# Mutating a minibinder against a nonstructural protein

Target, a nonstructural protein (possibly a single domain): MIFKIFAIYDQKAGAYLPPFFLPTDGMATRTFSDCVNKEDHQFHAHPADYTLFGLGEFDDETAAIIPFEVVKSYGTGVEFIDQPPPEI

Starting binder: NSSSLSAREKLRLLRRFRRLDEATQRRYMREYLRENGIDASRAYVDLQIAALDTILDDIDDFEAEGPSDDDVYDFADSQLAAFRGFAAFLYRRQ

Folding the sequences together gives this model.
């Protein structure tokens, strides 16, 4: 199976959180949106400090990692606050 | 029991985990990550829990379309591959 590789950049720390893997970009944007809109989540408290990035693909059969030529930004937490229901 | 976990057992364990309270979910996920050499921040722990919940939601949607139970378990096994180790961790704790 081919997974997408994601990481969240913490602007205040100047570093990425450890990477995570999901089957699709849509899953990653929903996951990040849920974290941003959860009242006790750190992304909710400081949404401008966190940016979701797509880094590449991972093949779990071959261990091949295929980085994107340019990392894909999905935006900061500010852009995910109060996402409308039709996005589902 | 020394048998490997089936797709059905993994899905059941992960669905039961989703029903636990948030403090218990965070404690279990942090312990699992620590056993695997990751001293994770609360933000990363909560991110992993949210990622698992997103995958389980997609499996619930697929199941509601009316495929056979075996098709649901095959789909779940592929989608939950990144959480296979966590399912094994939950199994050891029941």
């Amino acid at each position: 199976m081919i997974f997408k590789i994601f990481a969240i950049y913490d602007q205040k720390a100047g570093a990425y959180l450890p990477p995570f893997f999901l089957p699709t970009d849509g899953m990653a944007t929903r996951t990040f949106s849920d974290c941003v809109n959860k009242e006790d989540h750190q992304f909710h408290a400081h949404p401008a400090d966190y940016t979701l990035f797509g880094l590449g693909e991972f093949d779990d059969e071959t261990a091949a990692i295929i980085p994107f030529e340019v990392v894909k930004s999905y935006g900061t937490g500010v852009e995910f606050i109060d996402q409308p229901p039709p996005e589902i | 029991n020394s048998s490997s976990l089936s797709a059905r057992e993994k899905l059941r364990l992960l669905r039961r985990f989703r029903r636990l309270d948030e403090a218990t979910q965070r404690r279990y996920m942090r312990e699992y990550l620590r056993e695997n050499g990751i001293d994770a921040s609360r933000a990363y722990v909560d991110l992993q829990i949210a990622a698992l919940d997103t995958i389980l939601d997609d499996i619930d949607d697929f199941e509601a379309e009316g495929p056979s139970d075996d098709d649901v378990y095959d789909f779940a096994d592929s989608q939950l591959a990144a959480f296979r180790g966590f399912a094994a961790f939950l199994y050891r704790r029941q």

All structures and binding changes were predicted by a model, not measured.

## Helix 3 and the loop after helix 4

Round 1 combined L47M and A50E in the binder's helix 3, where Leu47 rested on target Phe20 and Ala50 grazed target Thr31 and Cys35. The model estimated that the pair greatly diminished binding. It found no reliable pose, so contacts could not explain the loss, and the starting design remained the template.

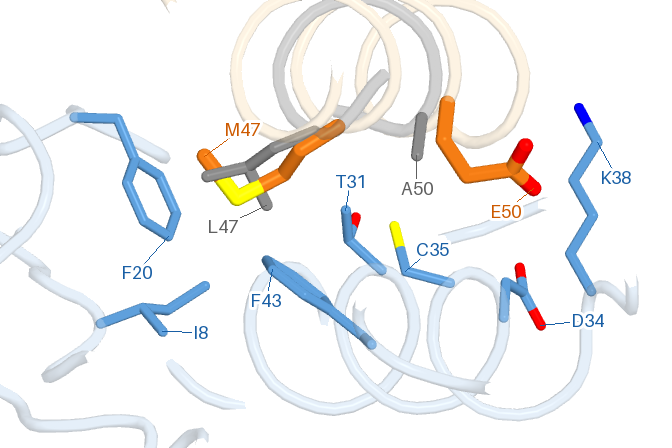
L47M and A50E, with old side chains in gray, new ones in orange, and target residues including Phe20, Thr31 and Cys35 in blue. Only one of the repeated predictions is pictured each time, with dashes for its possible hydrogen bonds; the text follows the consensus of the predictions, so the two can differ.

Round 2 made A82P at a loop alanine with no lasting target contact. The predicted effect was favorable. Pro82 lay against target Phe3 and Phe21, probably offering the aromatic rings a nonpolar surface while stiffening the loop. This variant became the template.

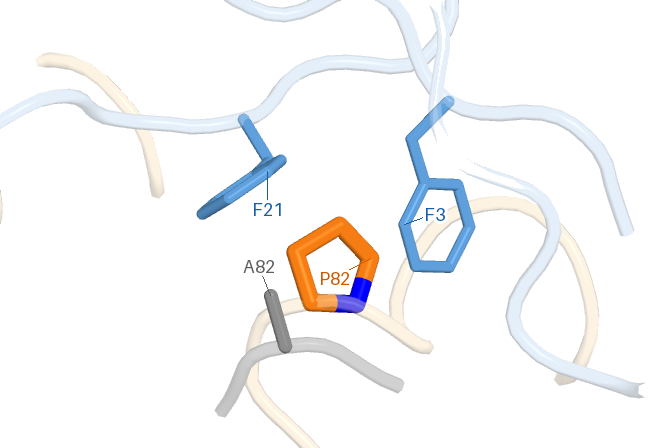
A82P beside target Phe3 and Phe21.

## Across helices 2, 3 and 4

Round 3 paired T54V with A81G. Thr54 touched target Met27 and Arg30 and hydrogen-bonded to Thr31, while Ala81 leaned on target Phe3. Carrying both mutations, the binder was predicted to bind about like the template, which was kept. Val54 traded the hydrogen bond for packing, Gly81 only brushed target Phe3, and binder Pro82 lost that ring. The mutations may have been neutral or offsetting.

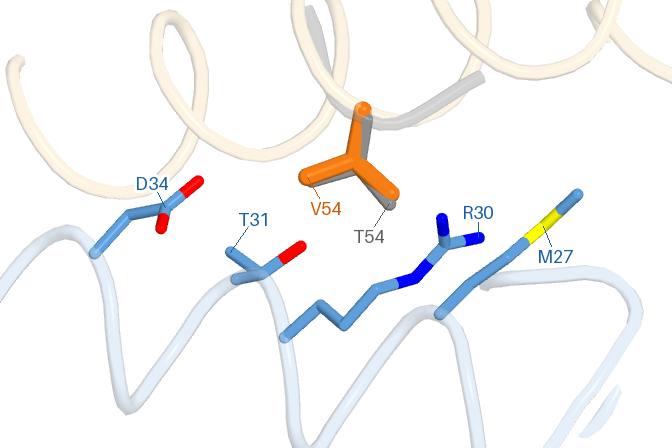
T54V among target Met27, Arg30 and Thr31.

Round 4 introduced A43H and Q79W. Ala43 sat against target Gln42 with a backbone hydrogen bond to His41, and Gln79 touched target Pro23. According to the model, the pair likely weakened binding sharply, and it was dropped. His43 reached target Leu17, Gln42 and Phe43, hydrogen-bonding to Gln42, while Trp79 spanned target Met1, Pro23 and Met27. These added contacts did not explain the loss, though either bulky ring might have disturbed the fit.

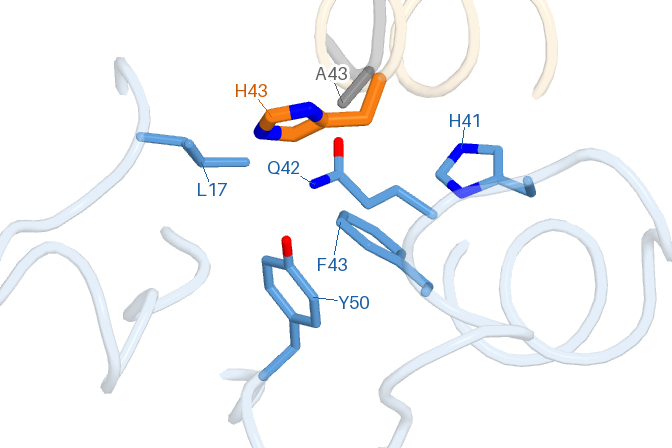
A43H near target Leu17, His41, Gln42 and Phe43.

Round 5 tried R26A and Q79V. Arg26 formed a salt bridge with target Asp40 but lay near the like-charged Lys38; Gln79 rested on target Pro23. The prediction suggested the binder might well bind as before, and the template stayed. Val79 still met target Pro23, Ala26 made no stable contact, and binder Arg42 also lost its bridge to Asp40. Perhaps reduced repulsion offset the lost attraction.

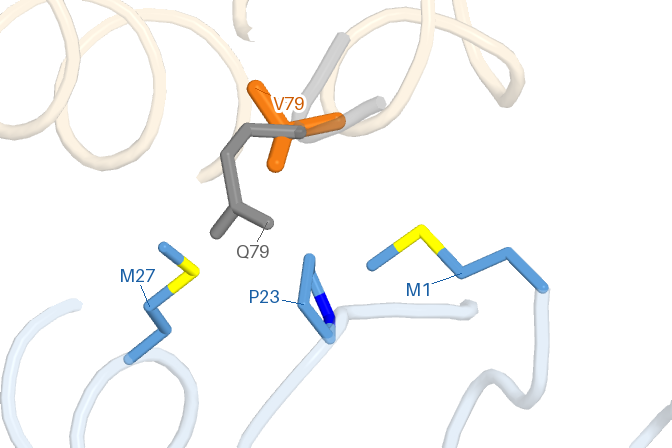
Q79V with target Met1, Pro23 and Met27.

Round 6 combined Y44D and T54N. Tyr44 covered target Pro18 and hydrogen-bonded to the Pro19 backbone, while Thr54 met target Met27, Arg30 and Thr31. The model estimated a large drop in binding, and neither mutation was kept. Asp44 touched target Phe43 and hydrogen-bonded to His41 and Gln42; Asn54 hydrogen-bonded to target Arg30, Thr31 and Asp34. Packing shifted elsewhere, with binder Ile55 leaving target Leu22. The new polar bonds apparently could not replace the original nonpolar fit.

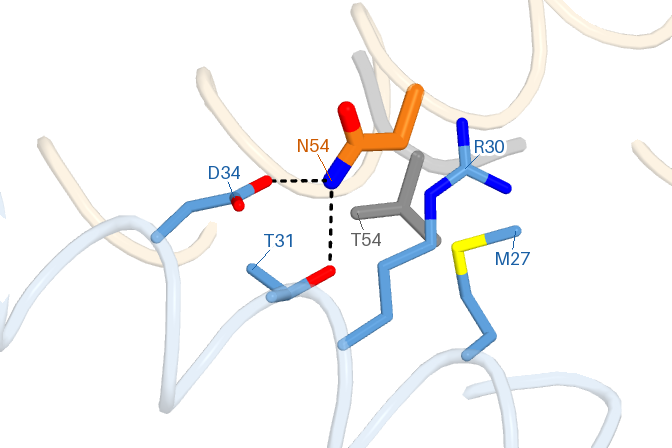
T54N facing target Met27, Arg30, Thr31 and Asp34.

Round 7 made R42S, replacing an arginine salt-bridged to target Asp40. The computed effect was negligible, so the template stood. Ser42 had no persistent partner, suggesting that the bridge contributed little, as is common when water competes for charged groups.

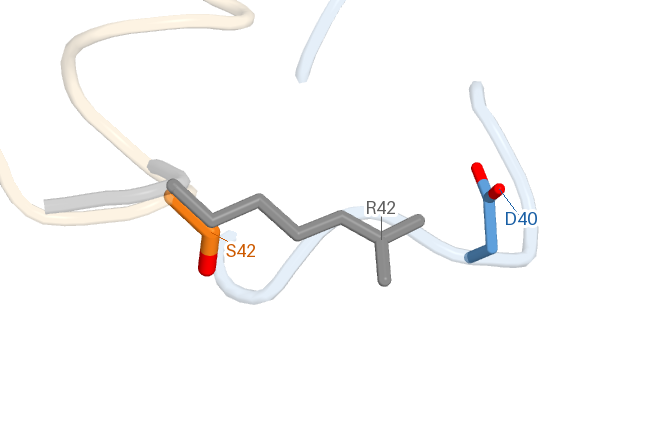
R42S opposite target Asp40.

Round 8 tested S78G in helix 4, where Ser78 skimmed target Met1 and Phe3. Carrying glycine, the binder was expected to bind much like the template, which was retained. Gly78 skimmed the same residues, so the hydroxyl seemed dispensable. Binder Asp58 also lost its salt bridge to target Arg30 without evident cost.

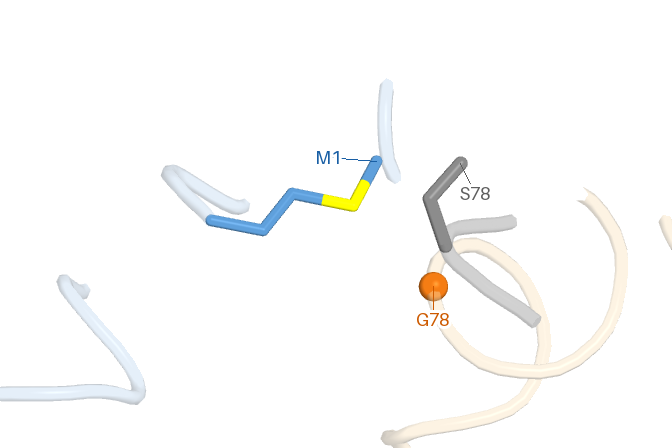
S78G next to target Met1.

## The middle of helix 3 and its surroundings

Round 9 introduced A51Q where Ala51 nestled against target Leu22. By the model's account, this likely diminished binding severely, and it was discarded. No dependable pose emerged; a long, polar glutamine plausibly did not fit a space suited to a methyl group.

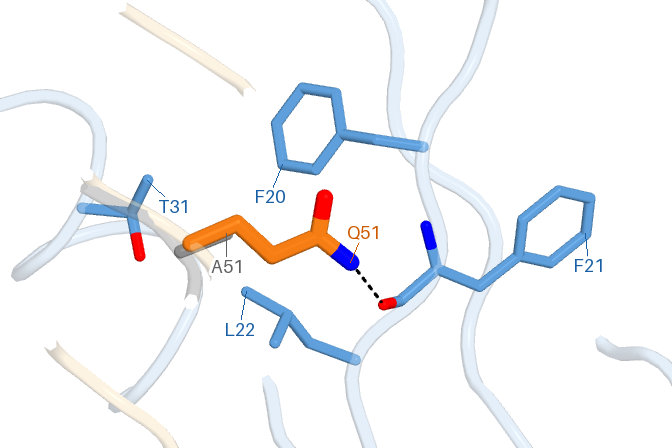
A51Q near target Phe20, Phe21, Leu22 and Thr31.

Round 10 paired L47K with S78H. Leu47 contacted target Phe20 and Cys35, whereas Ser78 hardly reached target Met1 and Phe3. As modelled, the binder might well bind far less avidly, so the template was unchanged. The variant could not be placed with confidence. Burying lysine's charge against nonpolar residues was a plausible cause, although His78 could have contributed.

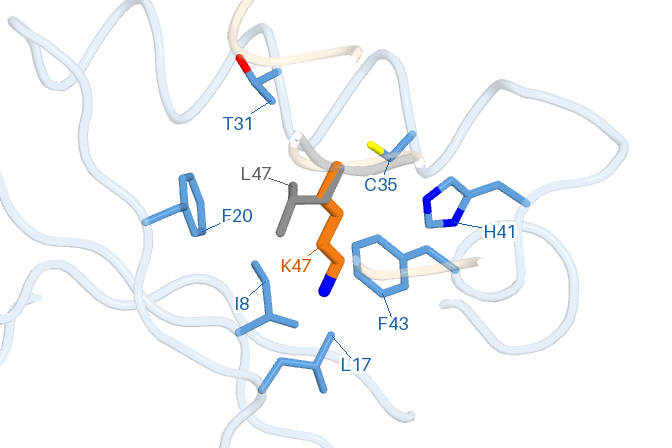
L47K, overlaid on the earlier design's pose, among target Ile8, Phe20, Cys35 and Phe43.

Round 11 combined T54V with R93N. Thr54 lay against target Met27 and Arg30 and hydrogen-bonded to Thr31; Arg93, in helix 5, had no regular target partner. The model estimated that the pair boosted binding, and both joined Pro82 in the template. Val54 packed against target Met27, Arg30 and Thr31, binder Ile55 gained contact with Met27, and Asn93 remained unengaged. Swapping a hydroxyl for a methyl probably suited this patch without adding bulk, but neither mutation was tested alone.

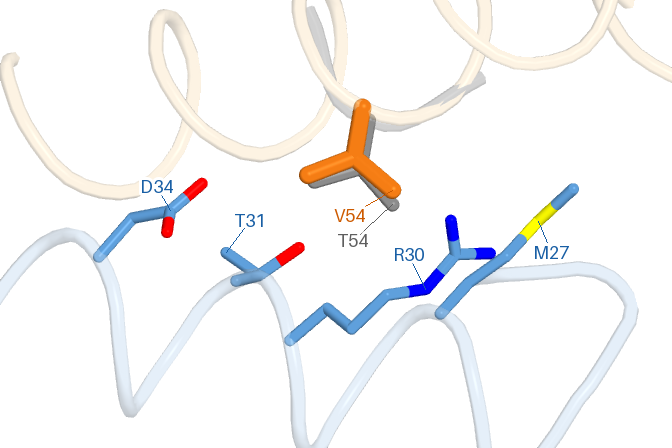
T54V alongside target Met27, Arg30, Thr31 and Asp34.

## Helices 3 and 4 along the target's nonpolar patches

Round 12 made A81G alone, removing the methyl group that rested on target Phe3. The predicted effect was unfavorable, and alanine stayed. Gly81 scarcely reached Phe3, binder Pro82 lost target Phe3 and Phe21, and binder Ile55 lost target Met27. Glycine probably loosened the end of helix 4 and the adjoining loop. A similar cost may have masked a benefit from Val54 in round 3.

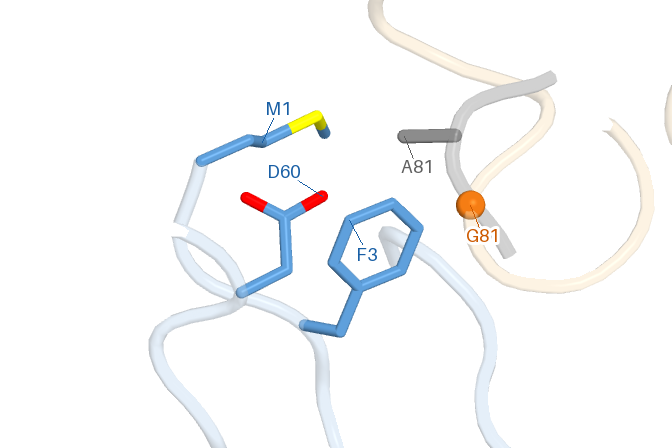
A81G with target Met1, Phe3 and Asp60.

Round 13 tried N1S and Y44F. Binder Asn1 had no consistent contact, while Tyr44 met target Pro18 and hydrogen-bonded to the Pro19 backbone. Carrying both, the binder was predicted to bind about like the template, and neither was adopted. Ser1 stayed free, and Phe44 lost the hydrogen bond but lay against target Pro18 and Phe20. The ring seemed to matter more than its hydroxyl.

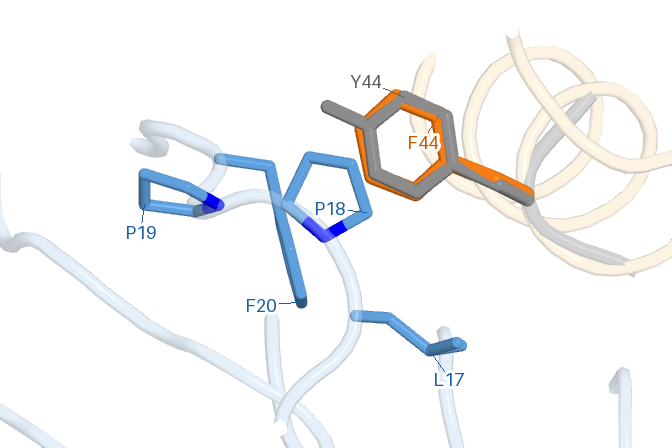
Y44F beside target Pro18, Pro19 and Phe20.

Round 14 introduced V54L and S78D. Val54 fitted against target Met27, Arg30 and Thr31, and Ser78 grazed target Met1. The model indicated that the pair likely weakened binding, so it was set aside. Both new residues kept their predecessors' partners, but binder Ile55 lost target Leu22 and binder Asp58 lost its packing on target Met27, while binder Ile38 and Leu47 gained contacts. The longer leucine may have shifted helix 3, though the new charge at position 78 could also have mattered.

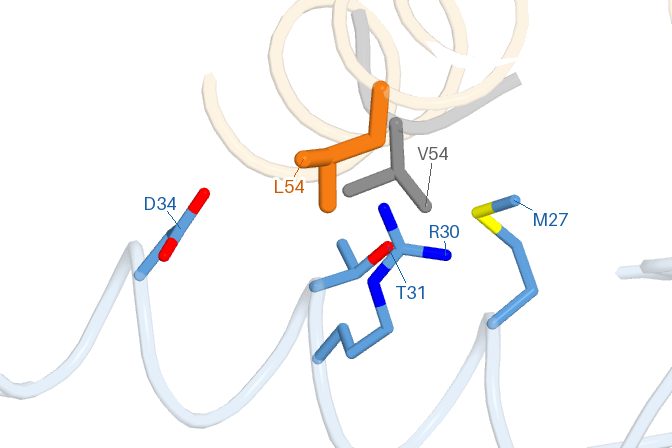
V54L among target Met27, Arg30 and Thr31.

Round 15 tested L47A, shortening the leucine that lay on target Phe20 and Cys35. The prediction was that the binder might well bind much less avidly, and leucine was retained. No trustworthy pose resulted. Alanine presumably left a hydrophobic space unfilled. Together with the paired methionine and lysine mutations, this suggested that the site favored leucine's branched shape as well as its nonpolar bulk.

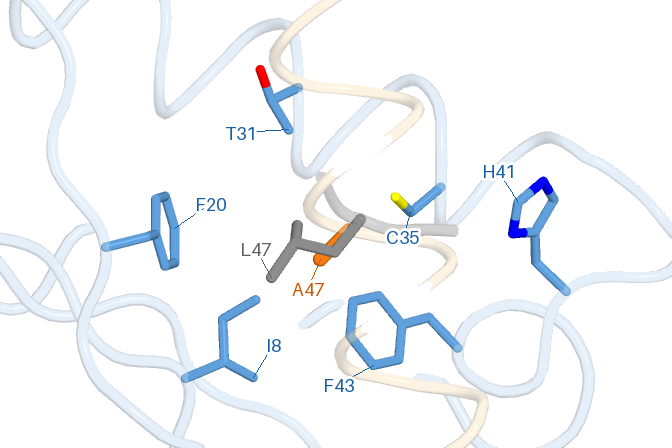
L47A surrounded by target Ile8, Phe20, Cys35 and Phe43.

Round 16 made Y44F alone, at the tyrosine touching target Pro18 and bonded to the Pro19 backbone. The model estimated essentially unchanged binding, and tyrosine stayed. Phe44 again met target Pro18 and Phe20, supporting the inference that aromatic packing sufficed without the hydrogen bond.

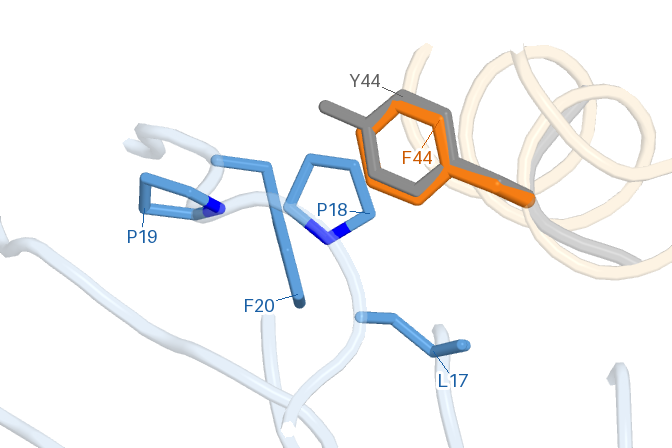
Y44F along target Leu17, Pro18, Pro19 and Phe20.

Round 17 introduced Q79M where Gln79 leaned on target Pro23. The computed effect was roughly neutral, and glutamine remained. Met79 kept that contact, as valine had. The position seemed tolerant of moderately sized side chains, polar or not, although tryptophan may have been too large.

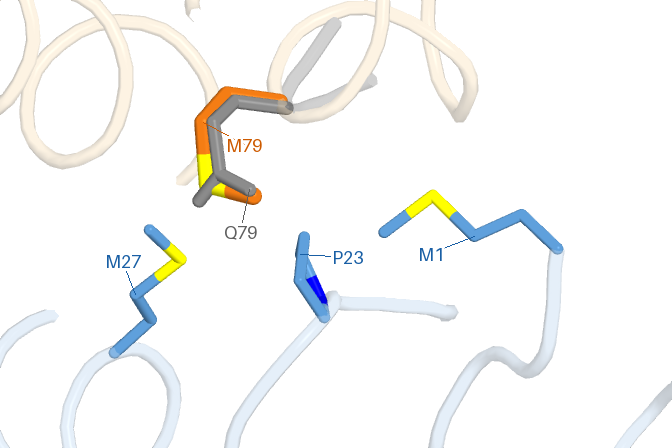
Q79M near target Met1, Pro23 and Met27.

## The whole interface

The best design came from round 11, carried A82P, T54V and R93N, and was predicted to bind far better than the start, with a confidently modelled interface.

Final binder: NSSSLSAREKLRLLRRFRRLDEATQRRYMREYLRENGIDASRAYVDLQIAALDVILDDIDDFEAEGPSDDDVYDFADSQLAPFRGFAAFLYRNQ

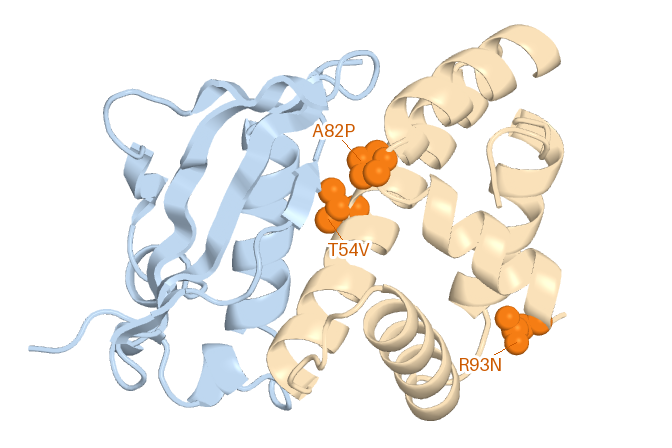
The final complex, with the target in pale blue, the binder in pale orange, and side chains changed from the start as orange spheres.

The predictions favored a closely fitted nonpolar face on binder helix 3: leucine at 47 against target Phe20 and Cys35, a small alanine at 51 against target Leu22, and probably valine at 54 against target Met27, Arg30 and Thr31. Binder Ile55, never mutated, packed alongside them. Position 44 accepted either tyrosine or phenylalanine over target Pro18. At a second patch, binder Ala81 suited target Phe3, and binder Pro82 suited both Phe3 and Phe21.

The salt bridges from binder Arg26 and Arg42 appeared dispensable, and positions 78 and 79 tolerated modest changes. The predictions argued against shrinking Leu47, placing a long polar residue at 51, or putting glycine at 81. Less certainly, because the mutations came in pairs, they disfavored charge at 44, 47 or 50, bulky rings at 43 or 79, and asparagine or leucine at 54. Overall, they favored nonpolar side chains sized to their sites over extra hydrogen bonds or sheer bulk.